The surface this binder covers is a helical face of a hemerythrin-like domain-containing protein from Rhodospirillales, where small and hydrophobic side chains lie among charged ones. The binder is a nanobody, numbered sequentially along its chain. All structures and binding effects described here are calculated, and none is measured.

Target: MEFGDQFKASWKDSFIVGDSEIDAQHRAFFDEIMAVAQALDRGEGREAVIAFYRVFYGALRVHFRDEEAMLARVAFPDIEEHHAEHQALLASVAAVEGMLLTGEGVDQWRFVVKRLFVALVEHIAGTDMRYKAHLRDFRRKLSPCPERLRRIP

Starting binder: EVQLLESGGGLVQPGGSLRLSCAASGRTSSIRAMGWFRQAPGKGREFVATISLNIDVTYYGDSVKGRFTISRDNSKNTAYLQMNSLRAEDTAVYYCAAARALYIFPEYESFYAYWGQGTQVTVSS

A model of the two together, with the target as the first chain:
């Protein structure tokens, strides 16, 4: 079984938070993990992993900025705590570059990719779920429709 | 801020068991992972275990895999370390630590923002 096979169908509908742009960004990270895992299965080396890392880290910074902007627009009450987790996670991901530059082979690179995947899932399936109910309730408060016409919470 | 209070340390014979607890208080909504480190006399702190507070993900140091189990009870803001098959080399001060995220390398103590005062575990025949 190839290393990349464990990431196939790894996205789950339960990870949806309810903002279409944020959800698209979340899904794209899973695609990026799959792509680098498949590159390692093809025997691509350190340059592929470094290229993946730089794209992934840059995208993560943009994603956290966009997510926090969305949370501010909906007045999410715990946005300061969410921001603090984002900063802690960014610092952890930034440390990965040194490991990749000094890594000694494909087993080390696969290890790093797996660790990034677990951290990604923990953040999306755990922390981001904390604002899911708030987004649903925010949309309900803005609905002008009579209650008998509401079909979705 | 977050405060961490360890309990459950003590003296135990080789082959025995202990259960450590770490209760978090204060701004506990700001932490995402809790774990344990230990420091034997004259040595640096060694990673023991960490657990995600959000999903079922755990990490263990190589020296304790198969013998120690980390768990949590979020309703009590508490993490537990069940230590079985204890050996003399497990003798150390055990520190609870908490982090703002589940780090990619949770074995690095520099990523933990909050620390307890420690509880002594002594394994002696």
């Amino acid at each position: 079984m190839e290393f990349g096979d464990q990431f196939k169908a790894s996205w789950k509908d339960s990870f949806i938070v309810g903002d279409s742009e944020i959800d698209a960004q979340h899904r794209a990270f899973f695609d990026e993990i799959m792509a680098v895992a498949q590159a390692l299965d093809r025997g691509e080396g350190r340059e592929a992993v470094i290229a993946f890392y730089r794209v992934f880290y840059g995208a993560l910074r943009v994603h956290f900025r966009d997510e926090e902007a969305m949370l501010a627009r909906v007045a999410f009450p715990d946005i300061e705590e969410h921001h603090a987790e984002h900063q802690a996670l960014l610092a952890s991901v930034a440390a990965v570059e040194g490991m990749l530059l000094t890594g000694e082979g494909v087993d080390q690179w696969r290890f790093v990719v797996k660790r990034l995947f677990v951290a990604l899932v923990e953040h999306i399936a755990g922390t981001d779920m904390r604002y899911k109910a708030h987004l649903r309730d925010f949309r309900r408060k803005l609905s002008p429709c009579p209650e008998r016409l509401r079909r979705i919470p | 801020e977050v405060q961490l209070l360890e309990s459950g340390g003590g003296l135990v014979q080789p082959g025995g068991s202990l259960r450590l607890s770490c209760a978090a208080s204060g701004r506990t909504s700001s932490i995402r992972a809790m774990g344990w480190f230990r420091q034997a006399p004259g040595k640096g702190r060694e990673f023991v275990a960490t657990i995600s507070l959000n999903i079922d993900v755990t990490y263990y140091g190589d020296s304790v895999k198969g013998r120690f189990t980390i768990s949590r009870d979020n309703s009590k803001n508490t993490a537990y370390l069940q230590m079985n098959s204890l050996r003399a080399e497990d003798t150390a001060v055990y520190y609870c630590a908490a982090a703002r995220a589940l780090y990619i390398f949770p074995e690095y103590e520099s990523f933990y923002a909050y620390w307890g005062q420690g509880t002594q575990v002594t394994v002696s025949s």

Each design makes replacements in the binder and is compared with the reference, the best design so far, which is initially the starting binder.

The first design makes three replacements in CDR3: R to I at position 100, Y to R at 103 and I to S at 104. Once they are adopted, the binder is predicted to hold the target much more loosely. In the reference, Y103 rests on target A88 and S92, and I104 nestles among target V93, V96, R115 and L116. The variant has no reliable placement. Serine may be too small and polar for that hydrophobic site, but its effect is not isolated.

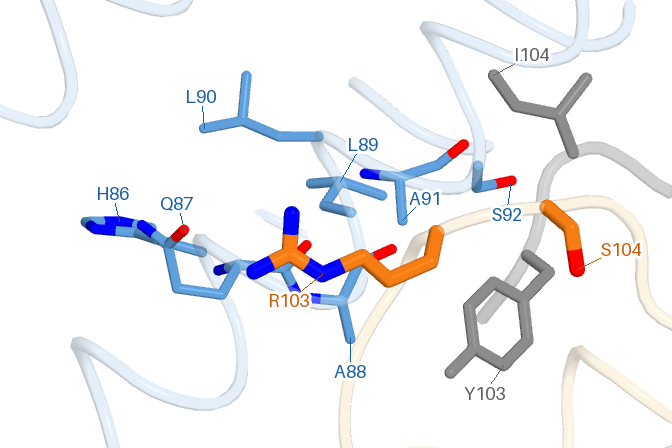
I to S at 104 and Y to R at 103, overlaid on the earlier pose near target A88, L89 and S92, with old side chains gray, new ones orange and target residues blue. The close-ups each come from a single predicted structure, whose polar contacts are dashed; the text follows the consensus of the predictions, so the two can differ.

The next design combines R to N at position 27, R to Y at 32 and R to I at 100. It would seem from the prediction that these leave affinity far lower. In CDR1, R27 and R32 form salt bridges with target E81 and E85, respectively, which neutral side chains cannot reproduce. Removing so much positive charge at once may be costly, although no dependable pose emerges to confirm it.

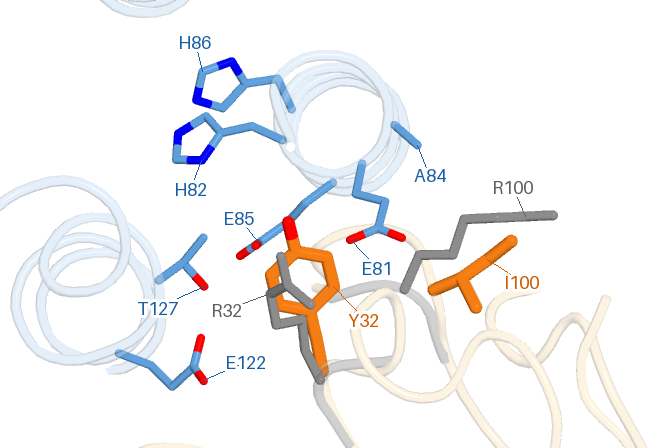
R to Y at 32 and R to I at 100, overlaid on the earlier pose near target E81, E85 and T127.

With A to S at position 101 alone, the modelled variant probably binds worse. The alanine methyl lies against target E85 and L89. Serine may suit the leucine less well in this setting, but its placement is too uncertain to tell.

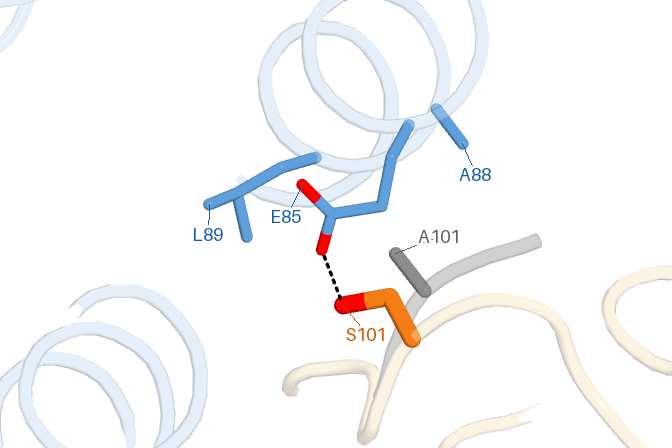
A to S at 101, with target E85, A88 and L89.

Replacing S to I at position 29, V to M at 57 and Y to V at 103 is predicted to reduce affinity sharply against the reference. Isoleucine cannot make the hydrogen bond from binder S29 to target E81, and the other replacements alter side chains resting on target V118, A88 and S92. With the pose unresolved, none can be singled out.

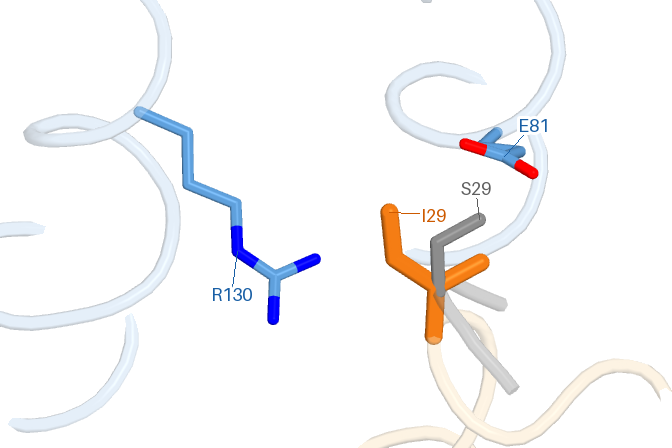
S to I at 29, with target E81 and R130.

With I to V at position 104, F to L at 105 and F to L at 111, predicted binding goes up. Binder V104 keeps the backbone hydrogen bonds to target S92 and R115, retains its hydrophobic neighbors and now also packs against S92. At 105, the phenylalanine lies on target M99, F111 and R115, whereas the leucine meets A95, V96 and M99. Binder L111 stays on target S92. Smaller hydrophobic side chains may seat CDR3 better, even though binder N54 loses its hydrogen bonds to target T127 and R130. This design becomes the reference.

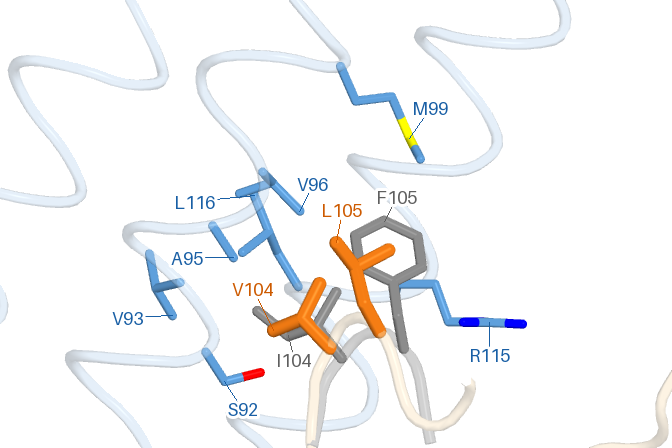
I to V at 104 and F to L at 105, with target S92, V93, A95, V96, M99 and R115.

Applied to this binder, S to N at position 30, R to Q at 32 and L to S at 105 are predicted to be highly detrimental. Binder S30 only grazes target E81, but glutamine gives up the salt bridge to target E85, and serine offers little to the hydrophobic patch that L105 covers. Either loss could matter, and the model cannot place the variant with confidence.

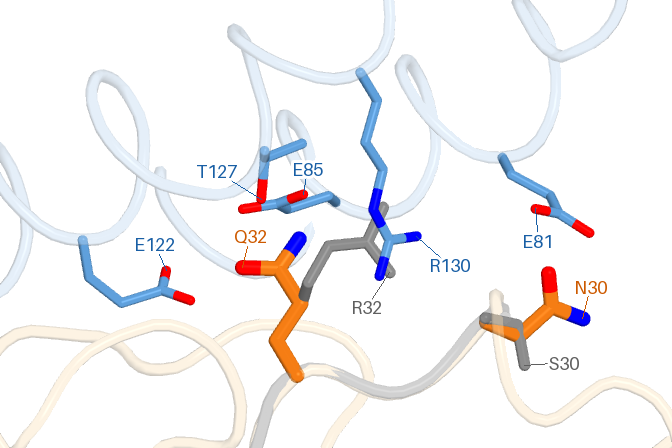
R to Q at 32 and S to N at 30, overlaid on the earlier pose near target E81, E85 and T127.

Once Y to R at position 59, L to F at 105 and L to I at 111 are adopted, the binder is expected to bind far more loosely. Binder Y59, in CDR2, lies against target R115, so an arginine there could bring like charges together. Phenylalanine at 105 is already accommodated in the starting binder, making repulsion the more tempting explanation, though no trustworthy pose supports it.

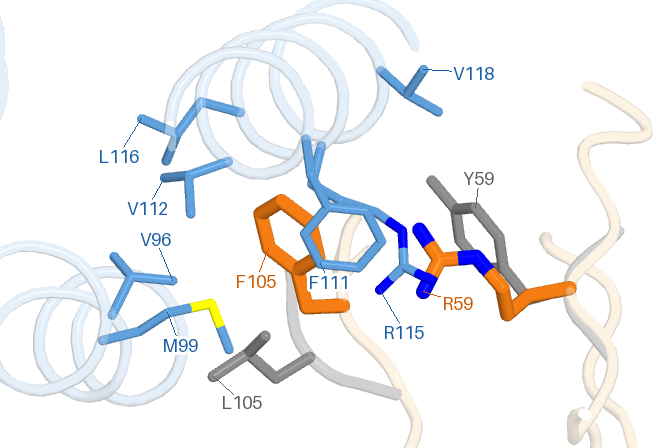
L to F at 105 and Y to R at 59, overlaid on the earlier pose near target V96, M99 and R115.

It would seem that N to Y at position 54 leaves computed affinity much lower. The asparagine hydrogen-bonds to target E122 and sits close against G126. The larger ring may not fit with the loops as they stand, but its position is undetermined.

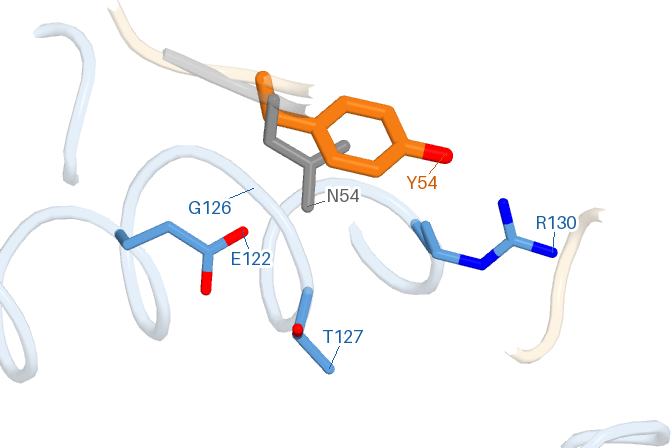
N to Y at 54, with target E122, G126, T127 and R130.

The variant with A to T at position 101 probably binds far worse, by prediction. Threonine adds a branch and a hydroxyl where alanine touches target L89. Like serine, it yields no settled pose as a lone replacement.

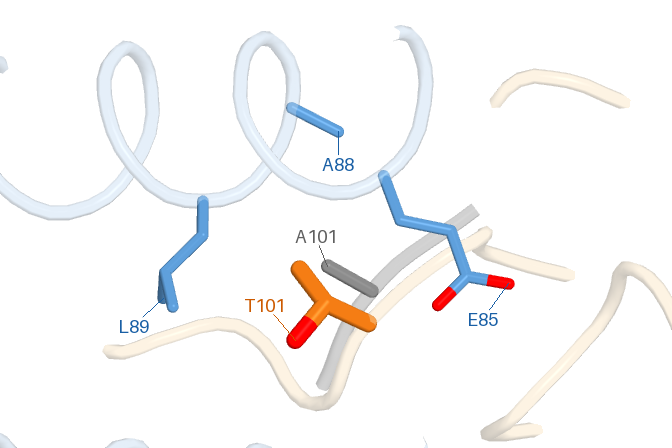
A to T at 101, with target E85, A88 and L89.

Together, S to T at position 30, Y to P at 59 and V to F at 104 are predicted to reduce affinity greatly. Proline removes the ring lying on target R115, and phenylalanine may overfill the site that valine occupies between target V93 and L116. Both explanations are tentative, since the variant finds no clear orientation.

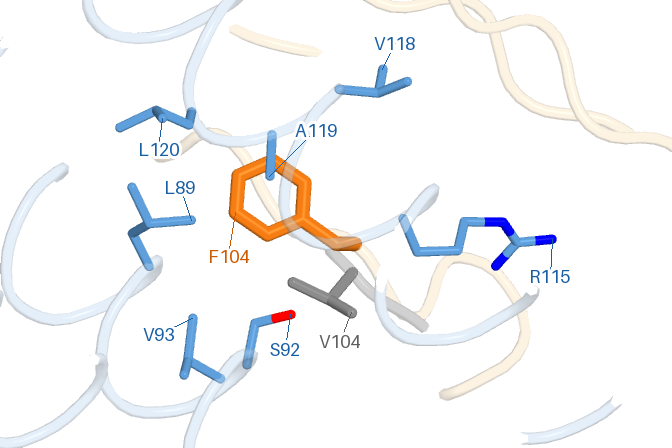
V to F at 104, overlaid on the earlier pose near target S92, V93 and R115.

With I to T at position 55, Y to N at 59 and R to K at 100, computed binding falls steeply. The original side chains lie against target E122, R115 and A84, respectively. Each replacement is smaller, so lost packing is a plausible cause, although the new contacts cannot be established.

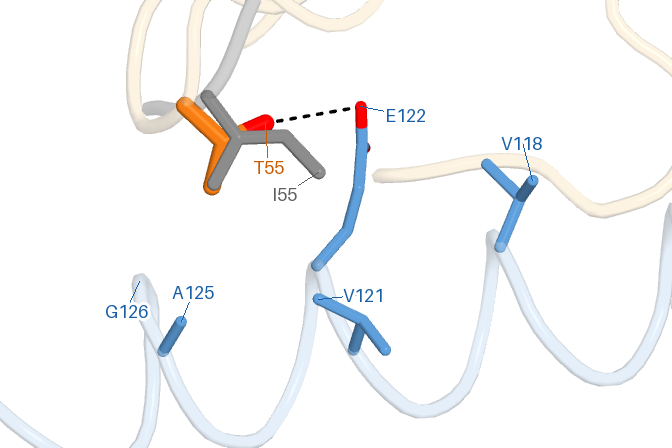
I to T at 55, with target V118, E122 and A125.

Applied jointly, N to Y at position 54, A to T at 101 and Y to P at 103 are predicted to be strongly beneficial. Binder Y54 hydrogen-bonds to target R130 in place of the asparagine's bond to E122. Binder P103 only brushes target S92 and leaves the tyrosine's contact with A88, which binder T101 now touches along with L89. In CDR1, R32 switches its salt bridge from target E85 to E122, and the S30 backbone bonds to target E81.

The replacements at 54 and 101 each lower predicted binding alone, so context matters. Proline may make room or reshape CDR3 so that they fit, but it is never tried by itself. All three pass into the new reference.

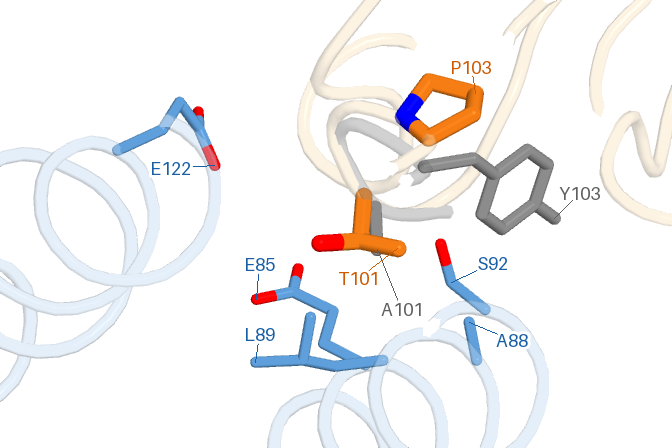
A to T at 101 and Y to P at 103, with target A88, L89 and S92.

Once R to S at position 32 is adopted, the binder is predicted to grip the target more tightly. The arginine pairs with target E122 but also lies near the positive R130. Serine hydrogen-bonds to target E122 and T127 without that charge, and relief of repulsion may outweigh the lost salt bridge. Binder Y54 also settles against target G126, and V104 regains a contact with target V93 lost in the previous design. This becomes the reference.

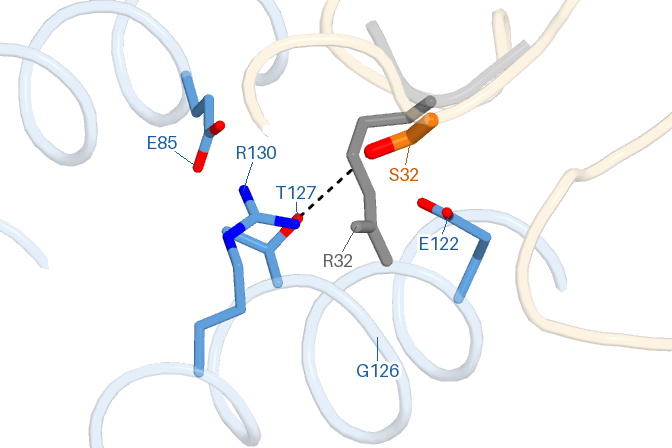
R to S at 32, with target E122, T127 and R130.

It would seem that L to R at position 53 leaves predicted affinity about where it was. The leucine has no lasting target contact, and the arginine bonds to target E122 through its backbone. The backbones of binder Y54 and I55 do likewise, while S32 loses its bond to E122. Gains and losses may cancel, and the reference stands.

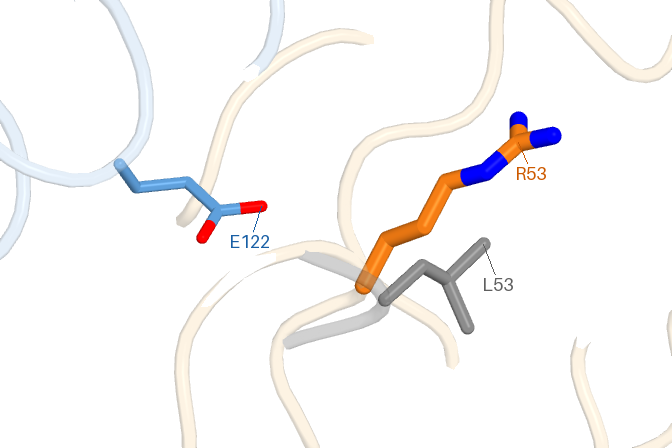
L to R at 53, with target E122.

The variant with S to F at position 29, L to R at 53 and S to E at 110 probably binds about equally in the model. Binder F29 trades a hydrogen bond to target E81 for packing against E81 and R130, and the S30 backbone bond to E81 disappears. Binder R53 again bonds to target E122, while neither residue at 110 steadily touches the target. The reference is unchanged.

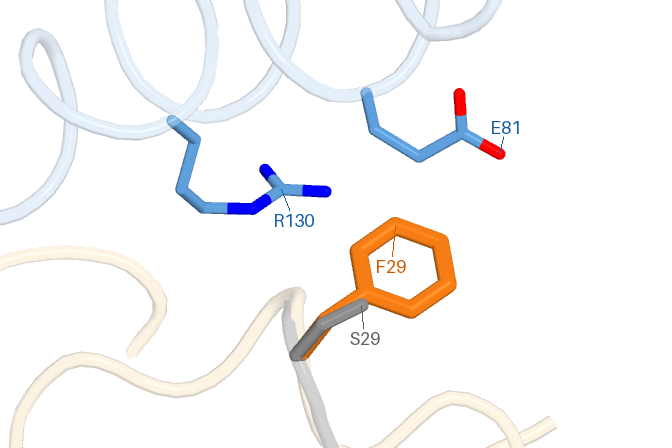
S to F at 29, with target E81 and R130.

The best design overall is therefore the one completed by R to S at position 32. It carries S32, Y54, T101, P103, V104, L105 and L111, and is predicted to bind far better than the starting binder.

Final binder: EVQLLESGGGLVQPGGSLRLSCAASGRTSSISAMGWFRQAPGKGREFVATISLYIDVTYYGDSVKGRFTISRDNSKNTAYLQMNSLRAEDTAVYYCAAARTLPVLPEYESLYAYWGQGTQVTVSS

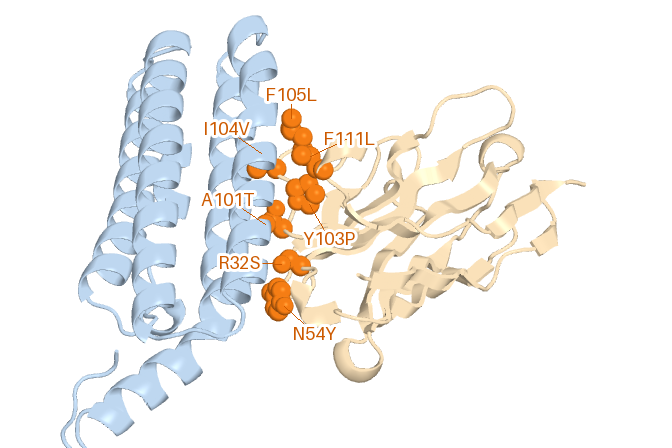
The final complex, with the target pale blue, the binder pale orange and side chains that differ from the start shown as orange spheres.

Against this target, the predictions favor a hydrophobic CDR3 core of moderate size. Binder V104 sits among target V93, V96 and L116, with backbone bonds to S92 and R115, while binder L105 covers target A95, V96 and M99, and binder L111 covers target A91 and S92. Around this core, they favor binder Y59 on target R115, the positive R27 facing target E81, and a small, neutral hydrogen-bonding residue at 32 between target E122 and T127. Binder Y54 and T101 are favored together with P103, and disfavored as lone replacements. Positions 29, 53 and 110 appear more permissive. Positive charge near target R130 seems best avoided, as do serine at 104 or 105, phenylalanine at 104 and loss of the ring at 59, though the evidence at those three positions comes only from combined replacements.